Engineer: How does a small protein grip an exposed sheet whose greasy side chains lie among charged ones, and whose edge offers bare backbone? That is the problem on small ribosomal subunit protein bS6 from Pseudomonadota.

The target reads: MRHYEIVFLVHPDQSEQVPAMIDRYKATVESNGGKVHRLEDWGRRQLAYPINKIHKAHYVLLNVECDQAVRDEIETAFRFNDAVIRSLILKRDEAVTDMSALAKAKNDEDAAEKKSAAERASKERAIAAQEARAKEAAEQAKEASPATDDNPDAADAAPAE

The starting minibinder reads: GKEEKLAMKYTLPVAIEFAEVHPEVLDAKNPEDISVSDNNGEPSVDGEEKKSKEFKEAFNIAKKAFKSGKSKKETKKLIDDFFQ

Co-folded model of the target and the binder:
Amino acid sequence: MRHYEIVFLVHPDQSEQVPAMIDRYKATVESNGGKVHRLEDWGRRQLAYPINKIHKAHYVLLNVECDQAVRDEIETAFRFNDAVIRSLILKRDEAVTDMSALAKAKNDEDAAEKKSAAERASKERAIAAQEARAKEAAEQAKEASPATDDNPDAADAAPAE
Amino acid sequence: GKEEKLAMKYTLPVAIEFAEVHPEVLDAKNPEDISVSDNNGEPSVDGEEKKSKEFKEAFNIAKKAFKSGKSKKETKKLIDDFFQ
């Protein structure tokens, strides 16, 4: 058994095939006594460089433990699947289970966005509350002003009590 | 031969392209074992092609180019020049 790291790119128009492809490759590895140590579905991503006029691809990362025959079977499956536009396979010395730098950065970005959204929501509530208080104060002043204007007798006759 | 040199010209730039989203590729201890498949009619090289001292040297050139911020096109040119 050897450790392989696999990254493959699926044509964006065929992105819905990816879950079935992943299941098939996992089954190929596991039914032959291997193991999938890391699986990350990176989704559709902008390519740094276009590939034959394609500007996005669906990226998948796999780290598998399997023999070379299984690795060759998977590589062959990539070659014969027109939906797979590129793939990369390299050997590792050990199982890789740690979250990739990309997945880690995405989690950090999602956490920051959630935090920022919560902060904006909090700010909006505070602004709305301030506007409601200002509106209420303006209504009270308007109410008091007309009552004062409409009640000259009170202004003239009533020394403060 | 010439076919092997063409395959290396595609493998190394593509590996560097993967490194932009997955820098762990650059940490390969046996870069001669890297295999790249391309179903768009371009040649592909099986990563089990071993023993090219030239491939290891070319990989280090490509790795240095990536770390210095060179483009895929510039990196491919450096690899092409190495194999001249």
């Amino acid at each position: 058994m050897r450790h392989y790291e696999i990254v493959f790119l699926v044509h964006p128009d065929q992105s819905e095939q990816v879950p079935a492809m992943i299941d098939r490759y996992k089954a190929t590895v596991e039914s032959n006594g291997g193991k999938v140590h890391r699986l990350e579905d990176w989704g559709r991503r902008q390519l740094a460089y276009p590939i034959n006029k394609i500007h996005k691809a669906h990226y998948v990362l796999l780290n598998v433990e399997c023999d070379q025959a299984v690795r060759d079977e998977i590589e062959t499956a990539f070659r014969f699947n027109d939906a797979v536009i590129r793939s990369l396979i390299l050997k590792r010395d050990e199982a890789v289970t740690d979250m990739s730098a990309l997945a880690k950065a995405k989690n950090d970005e999602d956490a920051a966005e959630k935090k920022s959204a919560a902060e904006r929501a909090s700010k909006e509530r505070a602004i709305a509350a301030q506007e409601a208080r200002a509106k209420e104060a303006a209504e009270q002043a308007k109410e008091a002003s007309p009552a004062t204007d409409d009640n000259p007798d009170a202004a003239d006759a009533a020394p403060a009590e | 031969g010439k076919e092997e040199k063409l395959a290396m010209k595609y493998t190394l730039p593509v590996a560097i392209e993967f490194a932009e989203v997955h820098p762990e590729v650059l940490d390969a201890k046996n870069p001669e074992d890297i295999s790249v498949s391309d179903n768009n009619g371009e040649p592909s090289v099986d990563g089990e092609e071993k023993k090219s001292k030239e491939f290891k040297e070319a990989f280090n050139i490509a790795k240095k180019a990536f770390k210095s911020g060179k483009s895929k096109k510039e990196t491919k040119k450096l690899i092409d020049d190495f194999f001249q």

Analyst: It has to cover nonpolar surface while giving partners to polar groups that lose their water. Every structure and every effect on binding here is a computational prediction, not an experimental measurement.

Engineer: What do the binder mutations P13F and S37I do?

Analyst: The pair ranks higher and becomes the incumbent, the design to beat. In strand 1, I37 keeps serine's backbone hydrogen bond to target S87 and adds packing against target E75 and R79, plausibly along their hydrocarbon stems. Position 13, in helix 1, has no stable contact either way, but the credit cannot be divided.

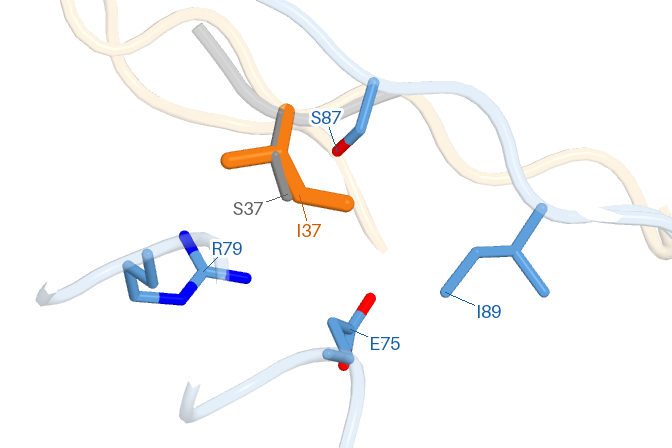
S37I is shown with the old side chain gray, the new one orange, and target E75, R79, S87 and I89 blue. Throughout, dashed lines are the polar contacts of just the one model drawn; the discussion ignores those that don't recur across predictions.

Engineer: And I34T with D46G?

Analyst: The predicted effect is negative. I34 in strand 1 rests on target L88, which the smaller, polar threonine only grazes, so lost nonpolar cover may be the cost. In a binder loop, G46 also gives up aspartate's faint contact with target R79.

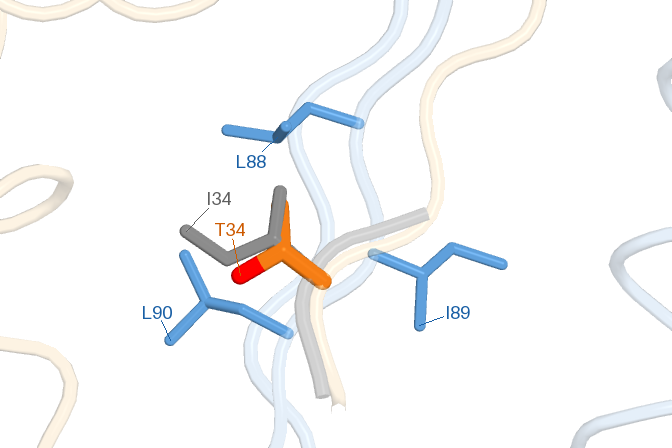
I34T is shown beside target L88, I89 and L90.

Engineer: What about E17Q and K72G?

Analyst: That design ranks far higher, and both mutations carry forward. E17 in helix 1 forms a salt bridge with target R86. Q17 instead lies along the target's L47, A48 and Y49, hydrogen bonding to the backbone of the latter two. An amide can donate hydrogen bonds where a carboxylate cannot, which may suit this loop. Position 72 in helix 5 only brushes target A48 before and after, though it could still contribute.

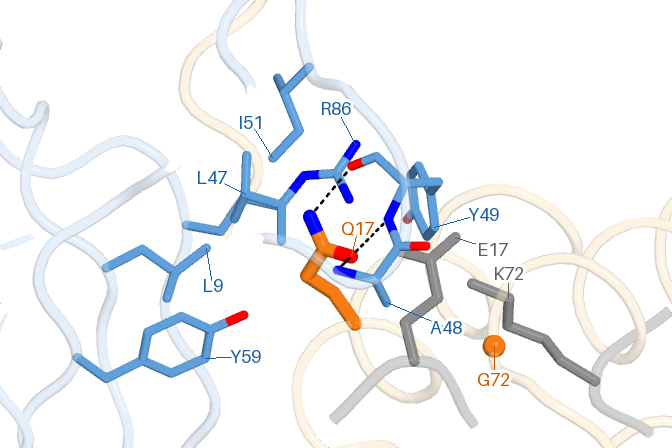
E17Q and K72G appear with target residues including L47, A48, Y49 and R86.

Engineer: How do F13Y and D33K fare?

Analyst: They rank lower. Y13 keeps the backbone hydrogen bond that F13 now makes to target Y49. The binder loop residue D33 packs against target K91 and pairs with its backbone, whereas K33 merely skims target I89. Repulsion between the lysines is one possible reason.

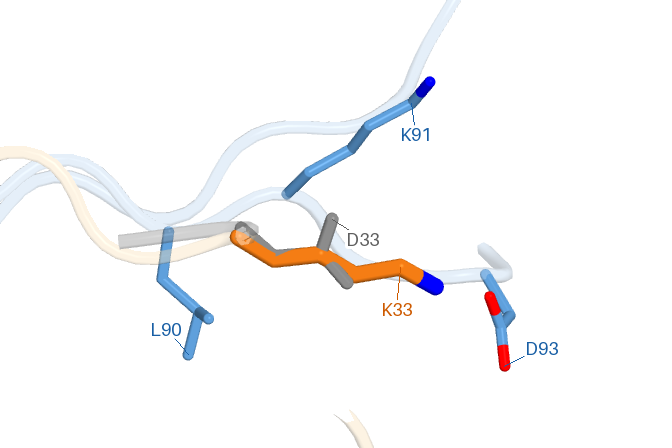
D33K is drawn with target L90, K91 and D93.

Engineer: Suppose Q17E comes with I37T?

Analyst: The effect is predicted to be negative. E17 regains the salt bridge to target R86 but loses the bonds to the target's loop backbone. T37 adds hydrogen bonds to target S87 and stops packing against target E75. The new polar contacts apparently fail to repay those losses.

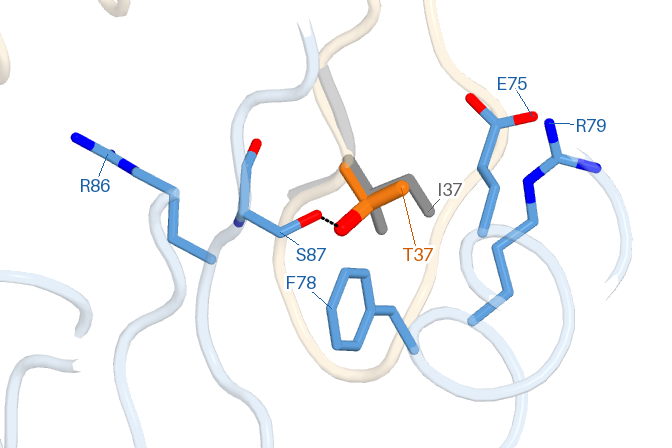
I37T is shown among target E75, F78, R79, R86 and S87.

Engineer: What happens with F18L and V25F?

Analyst: This variant ranks far lower. From helix 1, F18 spreads across target V7, F8, L9, Y59, R86, S87 and L88, and leucine no longer reaches F8, R86 or S87. In helix 2, F25 adds target E5, V7 and L90 to valine's contact with L88, without rescuing the pair.

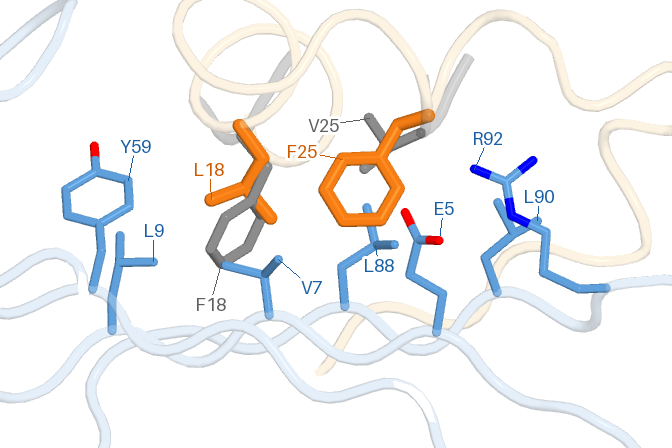
F18L and V25F appear with target residues including V7, L9, Y59, L88 and L90.

Engineer: And a round with E20F and I34V?

Analyst: The predicted effect is strongly negative. Position 20 in helix 1 still leans on target A48, and position 34 on target L88, so the contacts do not explain the drop.

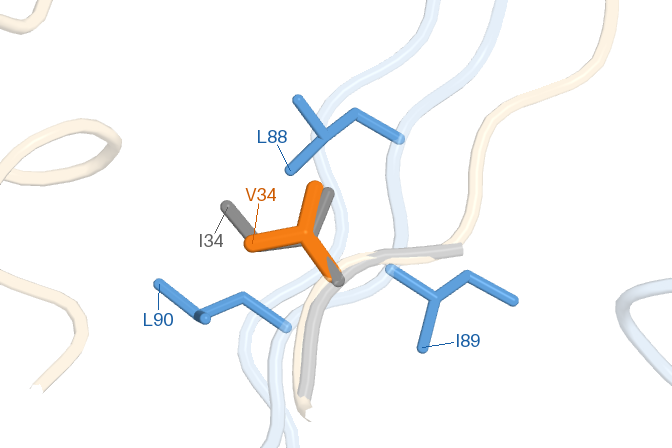
I34V is drawn beside target L88, I89 and L90.

Engineer: How about F13P with H22L?

Analyst: Together they rank far below the incumbent. H22, in a binder loop, hydrogen bonds to target E5 and sits against target W42 and L61. Leucine loses all that and simply presses on E5, probably a poor neighbour for a carboxylate. P13 touches target Y49 but lacks F13's backbone bond to it, so either mutation could be responsible.

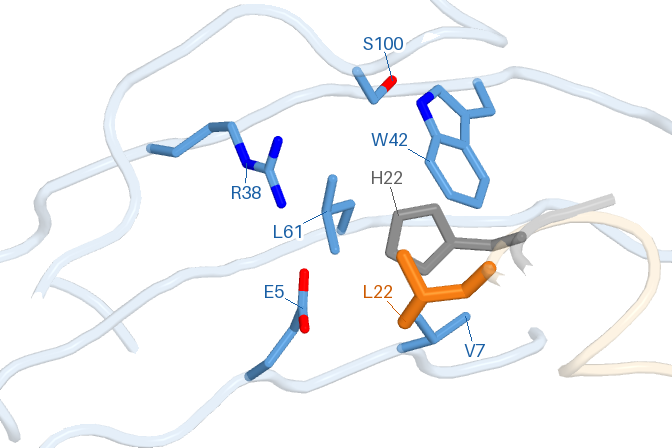
H22L is shown with target residues including E5, W42 and L61.

Engineer: What of D33T and I37R?

Analyst: They rank lower. T33, like aspartate, still contacts target K91 and bonds to its backbone. R37 keeps the pairing with target S87, but loses isoleucine's packing on target E75 and brings a positive charge close to target R79, a likely penalty.

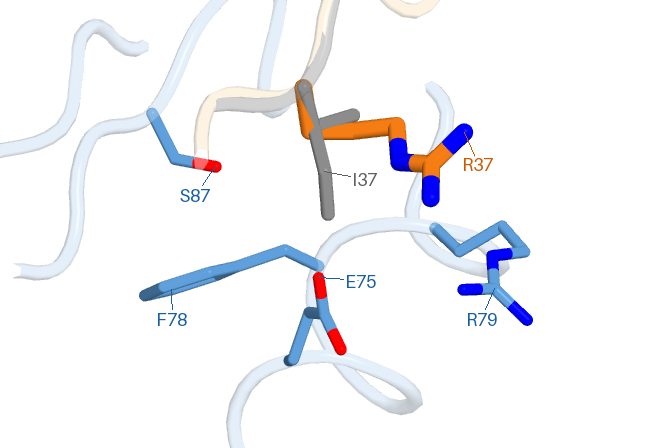
I37R appears among target E75, F78, R79 and S87.

Engineer: And V14L with I37V?

Analyst: A large negative effect is predicted. L14 in helix 1 still meets target R86, and V37 keeps isoleucine's partners, so their own contacts explain little. Nearby, binder Q17 loses target L47 and its bond to A48 while gaining one to R86, and binder F18 loses target F8. Helix 1 may sit differently.

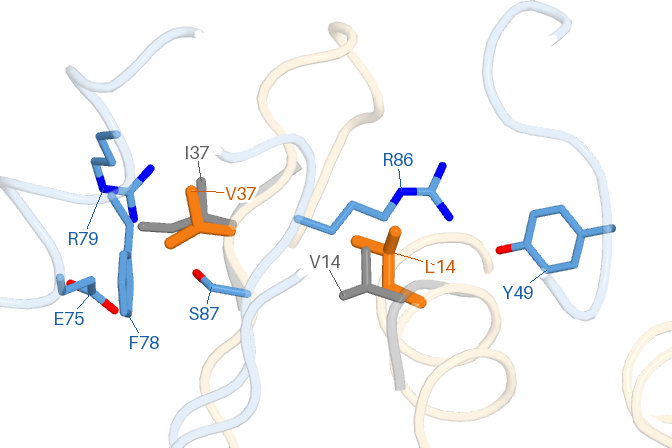
I37V and V14L are shown with target Y49, E75, F78, R79, R86 and S87.

Engineer: What does F18L do alone?

Analyst: It ranks far lower. Leucine again loses target F8, R86 and S87, so this mutation is enough for a large drop without V25F. The broad aromatic ring seems to fill this part of the sheet in a way that leucine cannot.

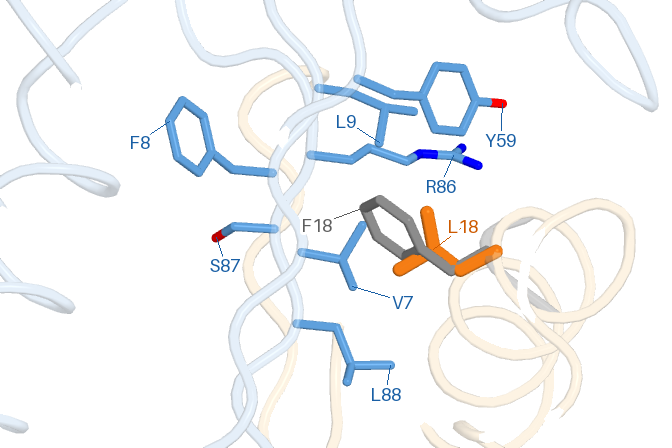
F18L is drawn against target V7, F8, L9, Y59, R86, S87 and L88.

Engineer: How do A15F and K76I compare?

Analyst: The ranking is essentially unchanged, and the incumbent stays. In helix 1, F15 only grazes target L88, as alanine does. In helix 5, I76 rests on target Y49, as lysine does. Neither gains a partner by being more hydrophobic.

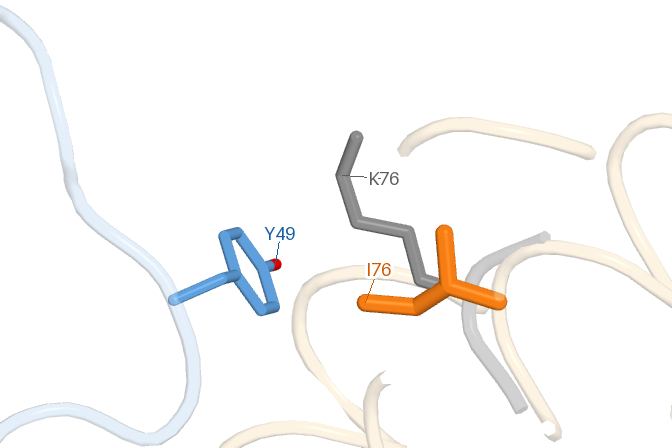
K76I is shown beside target Y49.

Engineer: What about Q17M and N40Y?

Analyst: The predicted effect is negative. Methionine contacts target L9, Y49 and R86, but cannot make glutamine's hydrogen bonds to the loop. In a binder loop, Y40 trades a hydrogen bond to target N52 for packing on target H11, N52, I54 and I85. Either exchange could account for the loss.

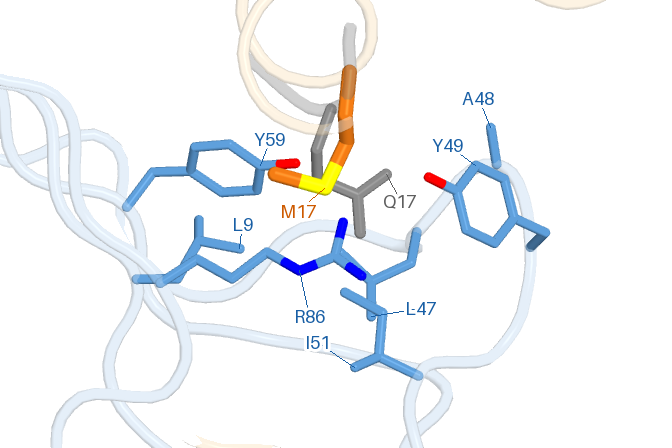
Q17M appears with target residues including L9, L47, A48, Y49 and R86.

Engineer: And A15I by itself?

Analyst: It ranks higher and joins the incumbent. Like alanine and phenylalanine, isoleucine hardly reaches target L88, so direct contact does not explain the gain. Elsewhere, binder A28 settles against target L90 and binder K29 against target D93. The effect may be indirect, though that A28 contact also appears in lower-ranking variants.

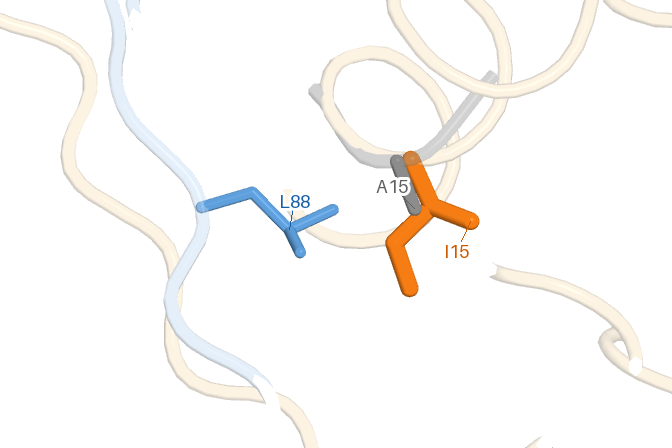
A15I is drawn beside target L88.

Engineer: What follows from Q17I and D27L?

Analyst: The design ranks lower. In this incumbent's model, Q17 packs against target L47 and Y49 without its earlier hydrogen bonds, while I17 touches target Y49 and I51. In helix 2, L27 loses aspartate's marginal contact with target R92. Leaving L47 may matter, but the pair does not isolate it.

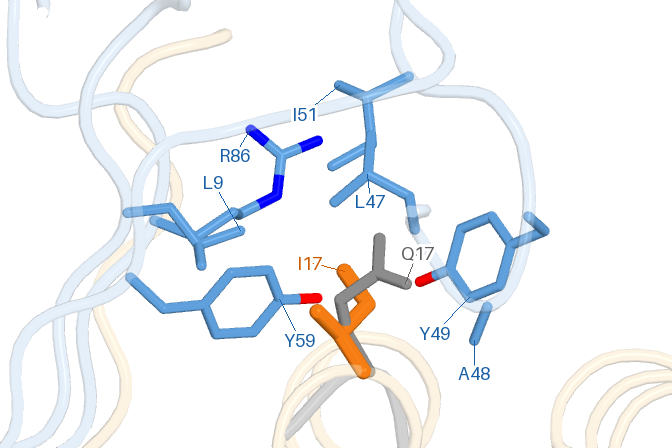
Q17I is shown with target residues including L47, Y49 and I51.

Engineer: And V14L on its own?

Analyst: Its predicted effect is negative. Both side chains meet target R86, but with leucine, binder Q17, F18 and E20 lose target L47, F8 and A48 respectively. The extra bulk probably displaces its helix 1 neighbours, consistent with the earlier round containing V14L.

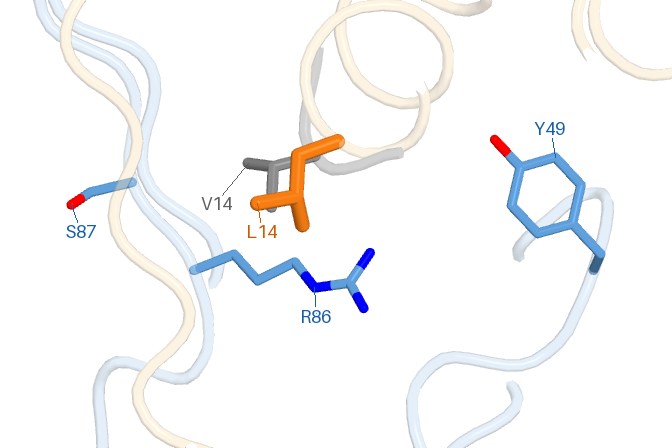
V14L appears beside target Y49, R86 and S87.

Engineer: Which design comes out best overall?

Analyst: The one carrying P13F, A15I, E17Q, S37I and K72G. It ranks far higher than the start, and its interface is confidently predicted.

Its sequence is: GKEEKLAMKYTLFVIIQFAEVHPEVLDAKNPEDISVIDNNGEPSVDGEEKKSKEFKEAFNIAKKAFKSGKSGKETKKLIDDFFQ

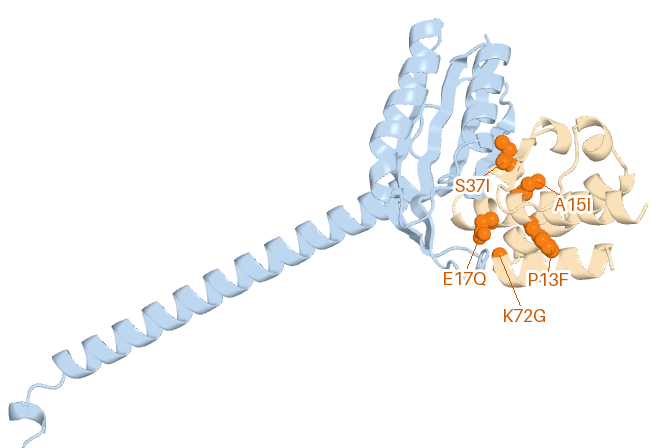
The final complex is shown with the target pale blue, the binder pale orange, and side chains that differ from the start as orange spheres.

Engineer: So what does this target want from a binder?

Analyst: The predictions favor a helix covering the sheet and a strand pairing with its edge. On the binder's helix, that means aromatic F18, compact V14, isoleucine at 15, and neutral, polar Q17 beside the target's Y49 loop. Along the edge, binder S35, I37 and N39 pair with the backbone of target I89, S87 and I85, while isoleucines at 34 and 37 cover target L88 and the E75 and R79 side chains. Binder H22 and D33 supply polar contacts to target E5 and K91.

The predictions most clearly disfavor leucine at binder positions 14 and 18. With less certainty, because those mutations come in pairs, they also argue against acidic or hydrophobic replacements at 17, leucine at 22, smaller side chains at 34 or 37, and positive charge at 33 or 37.